Scientist: The target is an HPr domain-containing protein: MNAGLNVAKGLETGSKESRKVLNIVHTANKFDSSIVLHTPHKVIDVKSFLGLSVSLSDKDDYKLEVHGPDKEKAENAMVDIFTENGLKVHIV

The starting minibinder is: SERDRALAAADAVIDLLAELEEEAGIDLSPVVRSFRHLRAAIERGEVDYRIAIDVLRKDYRELERMIRRARRRRQ

Folding the sequences together gives this model.
Amino acid sequence: MNAGLNVAKGLETGSKESRKVLNIVHTANKFDSSIVLHTPHKVIDVKSFLGLSVSLSDKDDYKLEVHGPDKEKAENAMVDIFTENGLKVHIV
Amino acid sequence: SERDRALAAADAVIDLLAELEEEAGIDLSPVVRSFRHLRAAIERGEVDYRIAIDVLRKDYRELERMIRRARRRRQ
């Protein structure tokens, strides 16, 4: 466990972007709907930790596209979690 | 346990990120930090383990595809 403990200690000093990614992806994965984020540069599956990890910026306006059986609940939760993390998002 | 499975999945993804860095000649340090952050959250019980496992397995499959593409370009 020593190697795992060393990694955990390193992550305790991680950036706020890593925390934002965790919060957003974790929330998105609670819903069955597909959740897609449009950035000025590309389209991202918000349920993908890998995809979102490379894309977030505090200064971008994002467009959120949600489709599926729990669309309304997912949209509300996603707007809330983006706002809580200081990100601007609009439903499309 | 689900916690142990989630930790193992996180470690597997981090290993694949190191492999992708080597195969593609790119710096993925910000991405590695994000996955290490997730691993720490799993260790502390701060996330739903089933969600963490599903996320990590999805990203694992995507990383495998990226690594295979990187290897083909080096052939």

Colleague: All the structures and binding outcomes here are computed predictions, with none measured in an assay.

Scientist: The first candidate makes the binder substitutions Arg39→Asn + Ile51→Arg. Arg39 has no stable contact, while Ile51 rests against target His26 and Asn29. What happens?

Colleague: It is a poorer predicted binder, with no reliable pose. A long, charged side chain may fit badly at position 51, though neither substitution is isolated.

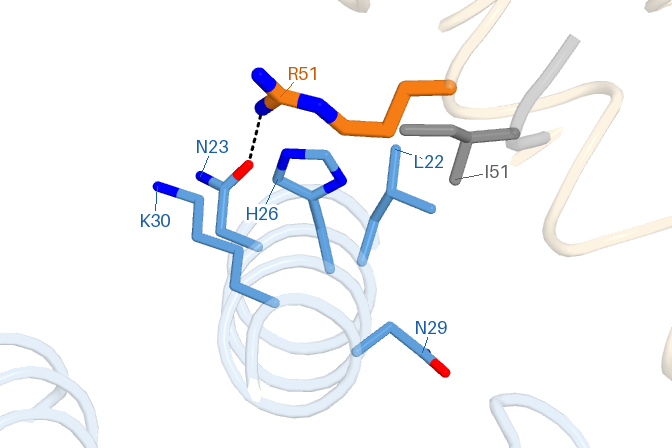
Ile51→Arg, with the old side chain gray, the new one orange and target residues, including His26 and Asn29, blue. Each close-up shows one of several predicted models, with close polar atoms joined by dashes; the text follows the consensus of the predictions, so the two can differ.

Scientist: What about Arg36→Leu + His37→Met + Arg44→Asn + Val47→Ser? Neither arginine has a steady partner; His37 touches target Ser18 and Arg19, and Val47 target Leu22 and His26.

Colleague: Predicted binding is about the same, so the starting design stays. Leu36 reaches target Leu11, Met37 meets target Ser15 and Ser18, and Ser47 hydrogen-bonds to target His26. Losing binder Asp48's backbone hydrogen bond to that histidine may offset these gains.

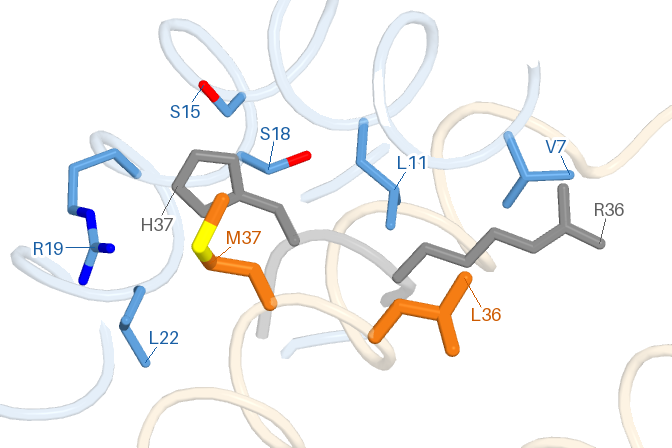
His37→Met + Arg36→Leu, with target Leu11, Ser15 and Ser18.

Scientist: And Leu17→Ile + Ser34→Gln + His37→Lys + Leu38→Phe? Leu17 grazes target Leu50, Ser34 and His37 contact target Ser18, and Ser34 and Leu38 touch target Phe49.

Colleague: It is a comparable predicted binder and is not kept. In a shifted pose, Gln34 and Lys37 hydrogen-bond to target Ser18, and Phe38 spans target Leu22 and Phe49. Binder Asp59 loses its hold on target Phe49, perhaps cancelling any benefit.

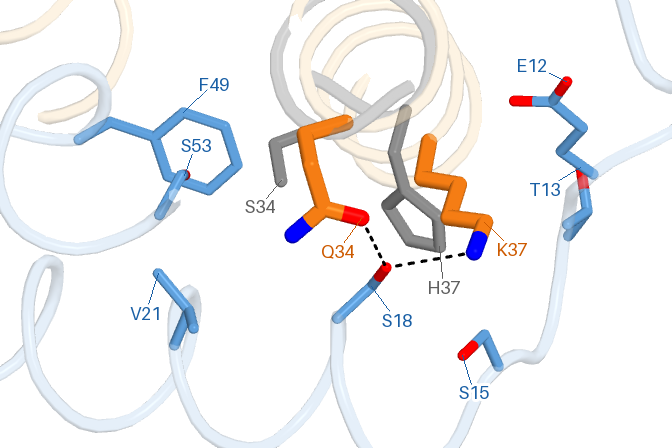
Ser34→Gln + His37→Lys, with target Ser15, Ser18 and Phe49.

Scientist: How does Pro30→Ala + Arg33→Ala fare? Pro30 has no lasting contact, and Arg33 only brushes target Leu11 and Ser18.

Colleague: This is a better predicted binder and becomes the best design so far. The pose moves, but neither alanine holds the target, so their contacts don't explain it. Alanine may stabilize the binder's second helix.

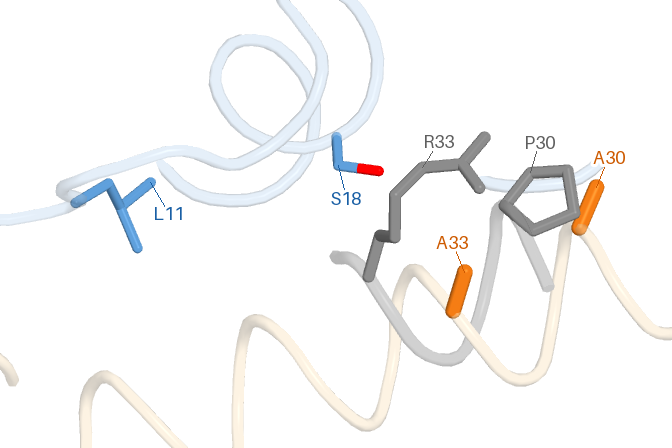
Arg33→Ala + Pro30→Ala, with target Leu11 and Ser18.

Scientist: From there, Leu38→Lys + Leu63→Lys? The leucines lie against target Phe49 and Leu50, respectively.

Colleague: That gives a much poorer predicted binder, without a dependable pose. Charged side chains probably suit this hydrophobic patch badly.

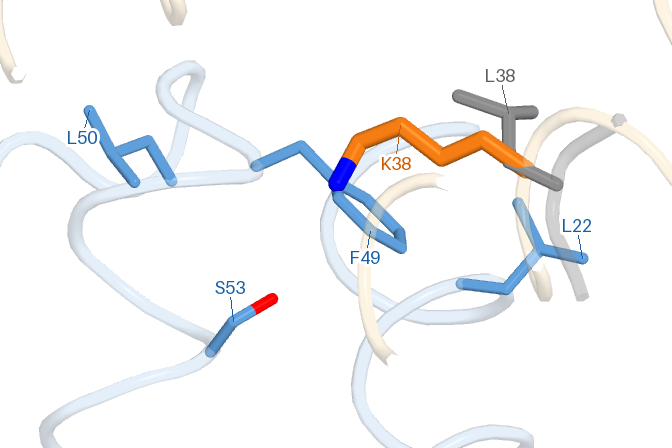
Leu38→Lys laid onto the earlier pose, with target Leu22, Phe49 and Leu50.

Scientist: Consider Phe35→Asp + Arg44→Asn + Glu46→Leu + Asp59→Thr. Phe35 covers target Phe49 and Leu50, and Asp59 hydrogen-bonds to that leucine's backbone. The others lack steady contacts.

Colleague: The candidate is a far poorer predicted binder and cannot be placed confidently. Losing the aromatic packing, the backbone bond or both could explain it.

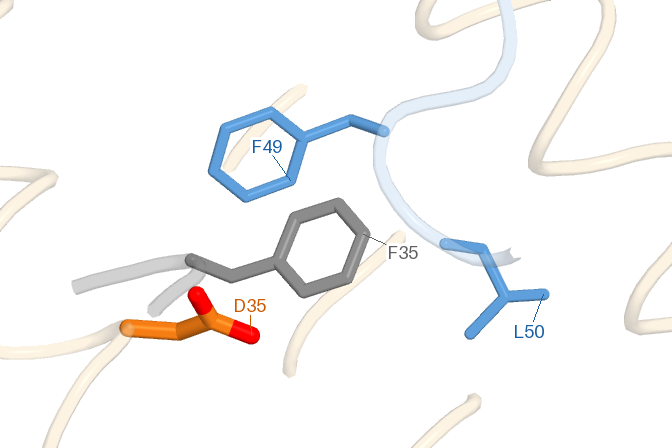
Phe35→Asp laid onto the earlier pose, with target Phe49 and Leu50.

Scientist: What of Lys58→Gln + Leu63→Glu, in the third helix? Lys58 skims target Lys47, and Leu63 touches target Leu50.

Colleague: Predicted binding hardly changes, and neither is kept. The pose adjusts, with Gln58 hydrogen-bonding to target Lys47's backbone and Glu63 still against target Leu50. Position 63 apparently tolerates some charge, hinting that Lys38 is the bigger problem in the lysine pair.

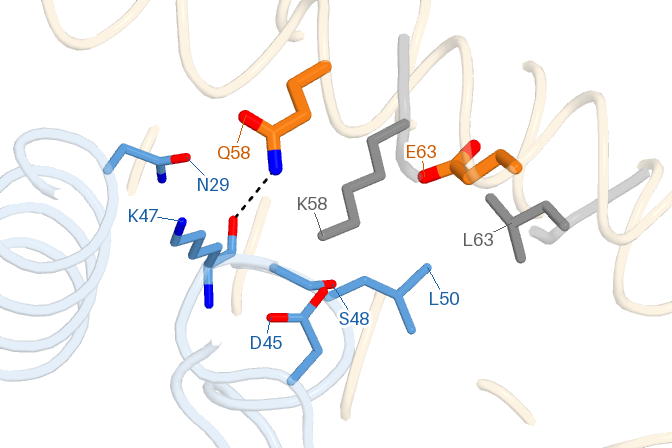
Lys58→Gln + Leu63→Glu, with target Lys47 and Leu50.

Scientist: And Val55→Ser alone? The valine sits against target Val25 and Phe49.

Colleague: It is a much poorer predicted binder, with no trustworthy pose. Small, polar serine probably cannot replace valine's hydrophobic packing.

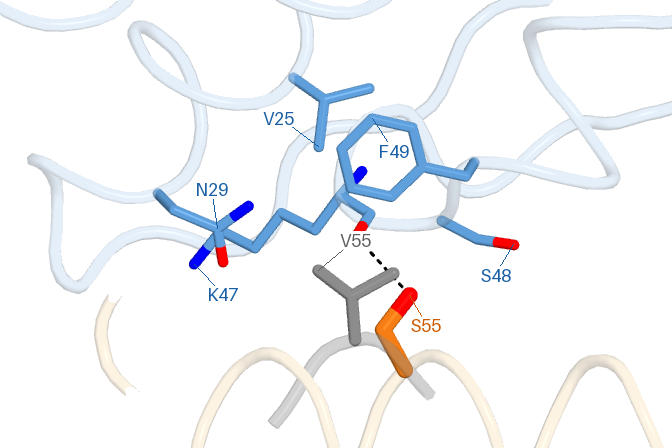
Val55→Ser, with target Val25, Asn29 and Phe49.

Scientist: What does Asp59→Trp do? The aspartate touches target Leu50 and bonds to its backbone.

Colleague: A far poorer predicted binder results, its placement uncertain. A short carboxylate suits backbone amides at the start of a target helix; bulky tryptophan likely cannot fill that role.

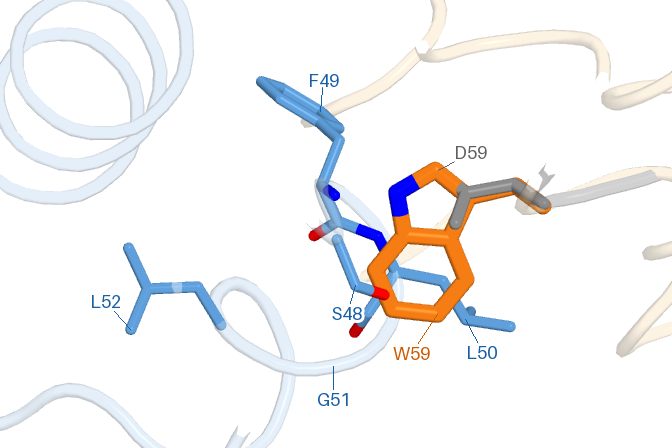
Asp59→Trp laid onto the earlier pose, with target Ser48, Phe49 and Leu50.

Scientist: How about Leu38→Phe + Arg44→Asn + Asp59→Leu + Glu62→Asp? Leu38 meets target Phe49, Asp59 and Glu62 meet target Leu50, and Arg44 has no regular partner.

Colleague: This too is a much poorer predicted binder with no reliable pose. Phe38 and Asn44 are tolerated in other combinations, so suspicion falls on Leu59, whose side chain cannot hydrogen-bond, though Asp62 may contribute.

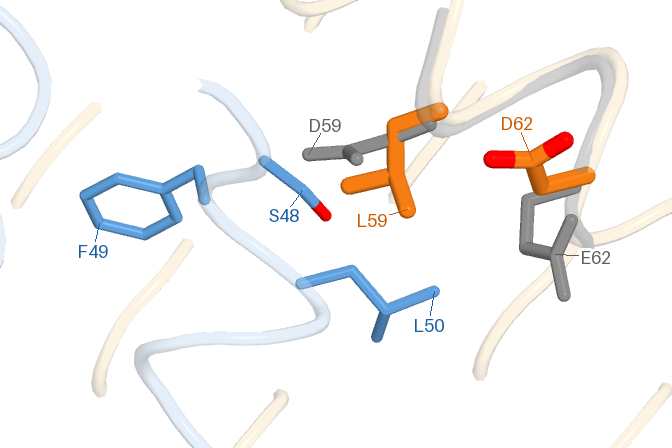
Asp59→Leu + Glu62→Asp laid onto the earlier pose, with target Phe49 and Leu50.

Scientist: And His37→Phe? The histidine currently touches target Ser18.

Colleague: It is a much better predicted binder, and now the best design so far. The pose shifts, and Phe37 lies across target Ser18, Arg19 and Leu22. Its nonpolar ring probably covers that helix face more effectively.

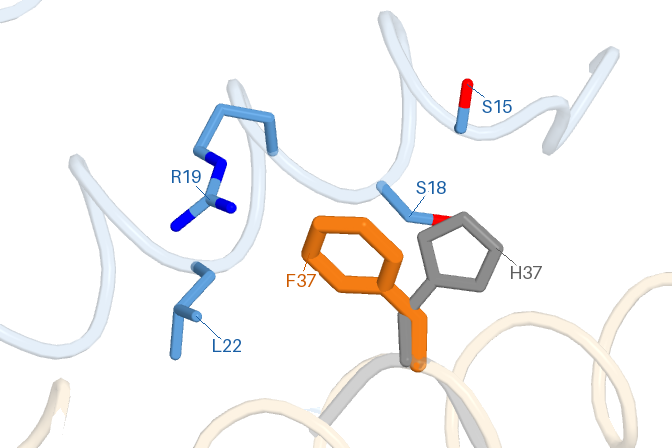
His37→Phe, with the old binder laid onto the new pose beside target Ser18, Arg19 and Leu22.

Scientist: Next is Ile26→Thr + Ala30→Leu + Ala41→Leu + Ile51→Ser. The first two lack stable contacts, Ala41 grazes target Leu22, and Ile51 meets target His26 and Asn29.

Colleague: That makes a far poorer predicted binder, with no convincing pose. Lost packing at position 51 is one plausible cause among the four changes.

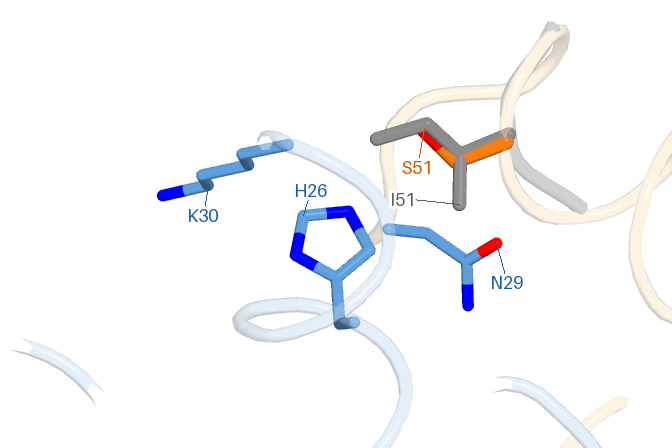
Ile51→Ser laid onto the earlier pose, with target His26 and Asn29.

Scientist: What about Ile26→Leu + Ala30→Thr + Val31→Trp + Val47→Lys? Val31 brushes target Leu50 and Val54; only Val47 makes steady contact, with target Leu22 and His26.

Colleague: It is a much poorer predicted binder. Thr30 and Trp31 reach target Val54, and Trp31 hydrogen-bonds to target Ser53 and Leu50's backbone. However, binder Lys47 and the Asp48 backbone let go of target His26, which may outweigh those additions.

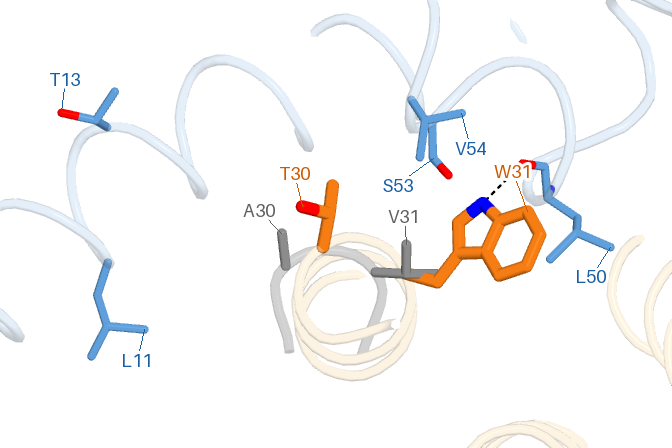
Val31→Trp + Ala30→Thr, with target Leu50, Ser53 and Val54.

Scientist: And Ser34→Ala + Arg69→Glu? Ser34 hydrogen-bonds to target Ser18 and touches target Phe49; Arg69 has no steady partner.

Colleague: Predicted binding stays about level, so the pair is dropped. Ala34 still touches target Phe49, suggesting the serine's hydrogen bond is dispensable.

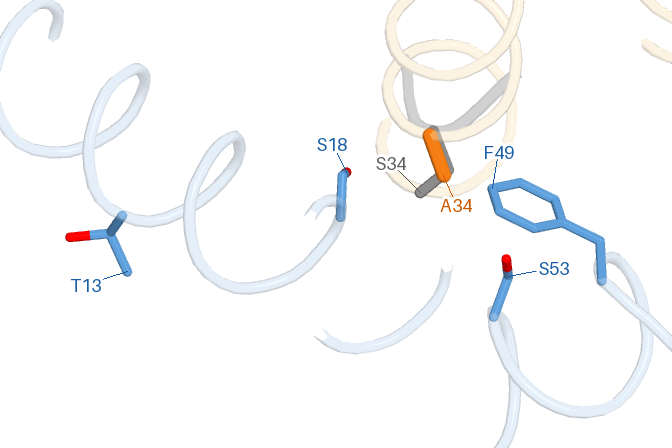
Ser34→Ala, with target Ser18 and Phe49.

Scientist: Then Ser34→Ala + Ala41→Glu + Tyr49→Asp + Ile67→Thr? Ser34 has those same contacts, Ala41 skims target Leu22, and the others make no lasting contact.

Colleague: This is a better predicted binder, and all four substitutions carry forward. Ala34 stays on target Phe49, while Glu41 forms a salt bridge with target Arg19 and, like binder Leu38, rests against target Leu22. The charge pairing plausibly helps, but no candidate isolates it.

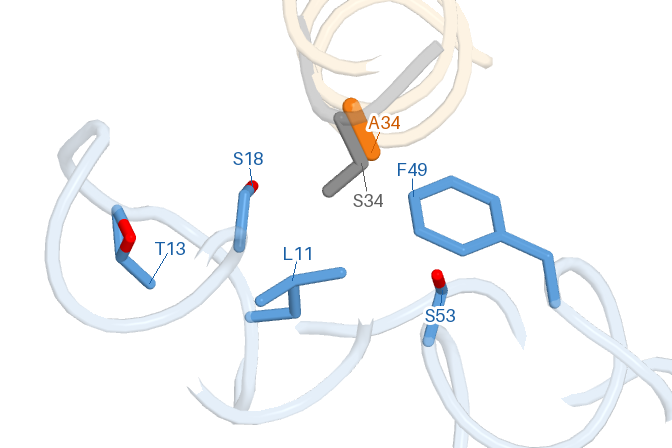
Ser34→Ala, with target Ser18, Phe49 and Ser53.

Scientist: How does Ala30→Pro + Ala34→Gln + Glu41→Ala + Ile51→Val compare? Ala30 has no stable contact, Ala34 touches target Phe49, Glu41 pairs with target Arg19, and Ile51 meets target His26 and Asn29.

Colleague: It is a poorer predicted binder. Gln34 hydrogen-bonds to target Ser18, Val51 keeps both partners, and binder Glu46 takes over the salt bridge. Reduced packing against target Leu22, or proline's return to the helix, may be responsible.

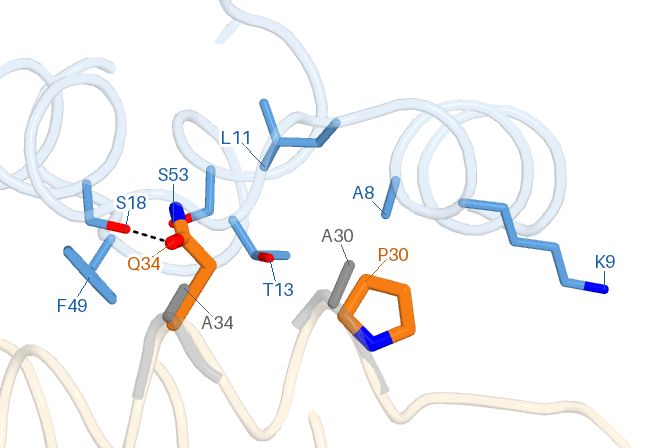
Ala34→Gln + Ala30→Pro, with target Ser18, Phe49 and Ser53.

Scientist: What of Phe37→Arg + Ile51→Thr? Phe37 covers target Ser18, Arg19 and Leu22, and Ile51 target His26 and Asn29.

Colleague: The result is a far poorer predicted binder. In an altered pose, Arg37 moves to target Ser15 and Lys16, and Thr51 touches target Leu22 and His26. Both probably sacrifice hydrophobic packing.

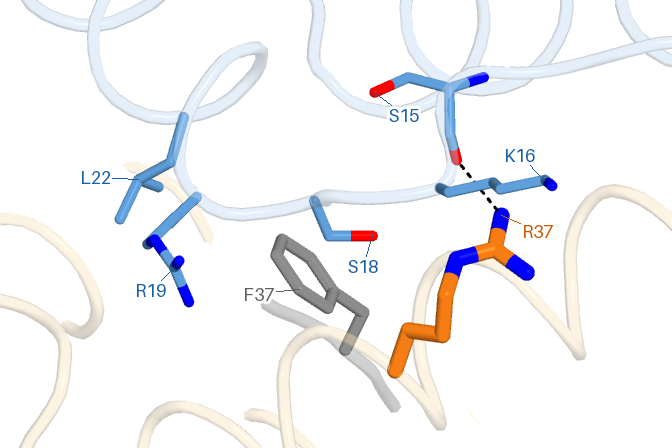
Phe37→Arg, with target Ser15, Lys16, Arg19 and Leu22.

Scientist: And Ile51→Asn + Arg73→Leu? Ile51 has the same partners, while Arg73 has no steady one.

Colleague: It is a much poorer predicted binder. Asn51 keeps target His26 but loses target Asn29, and binder Asp48 stops packing against that histidine. This again suggests position 51 needs a nonpolar side chain.

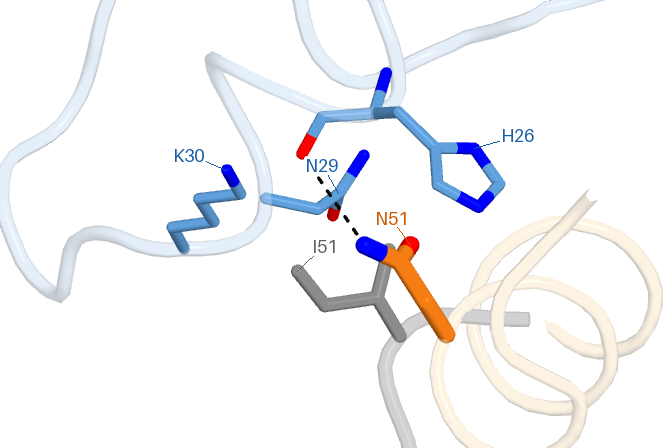
Ile51→Asn, with target His26, Asn29 and Lys30.

Scientist: Which design is best overall?

Colleague: The one carrying Pro30→Ala + Arg33→Ala + Ser34→Ala + His37→Phe + Ala41→Glu + Tyr49→Asp + Ile67→Thr. It is a much better predicted binder than the start, with a confidently modelled interface: SERDRALAAADAVIDLLAELEEEAGIDLSAVVAAFRFLRAEIERGEVDDRIAIDVLRKDYRELERMTRRARRRRQ

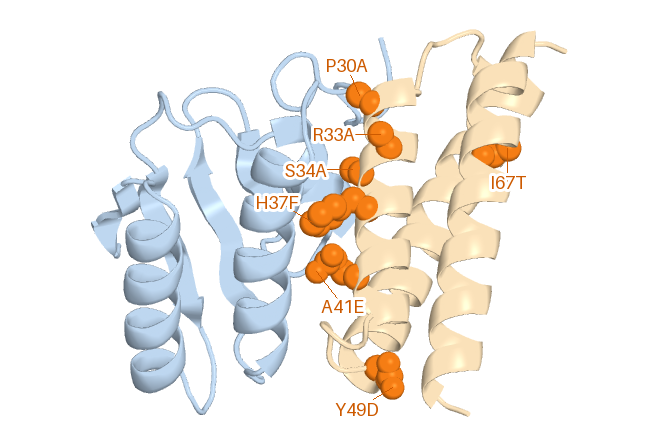
The final complex, with the target pale blue, the binder pale orange and side chains that differ from the start as orange spheres.

Scientist: So what does this target want from a binder?

Colleague: The predictions favor hydrophobic coverage: binder Phe35 and Leu38 around target Phe49, Val55 against target Val25, and Ile51 against target His26 and Asn29. Binder Phe37, lying across target Ser18, Arg19 and Leu22, is the clearest single gain.

They also favor well-placed polar groups: binder Asp59 bonding to target Ser48 and the backbone of target Phe49 and Leu50, binder Asp48's backbone bonding to target His26, and possibly binder Glu41 opposite target Arg19. Binder positions 34, 58 and 63 appear more forgiving.

They disfavor serine at 55 and tryptophan at 59 and, judging from combined substitutions, other replacements for Asp59, charges at 35 or 38, and polar residues at 51. Avoid adding contacts at the expense of these anchors.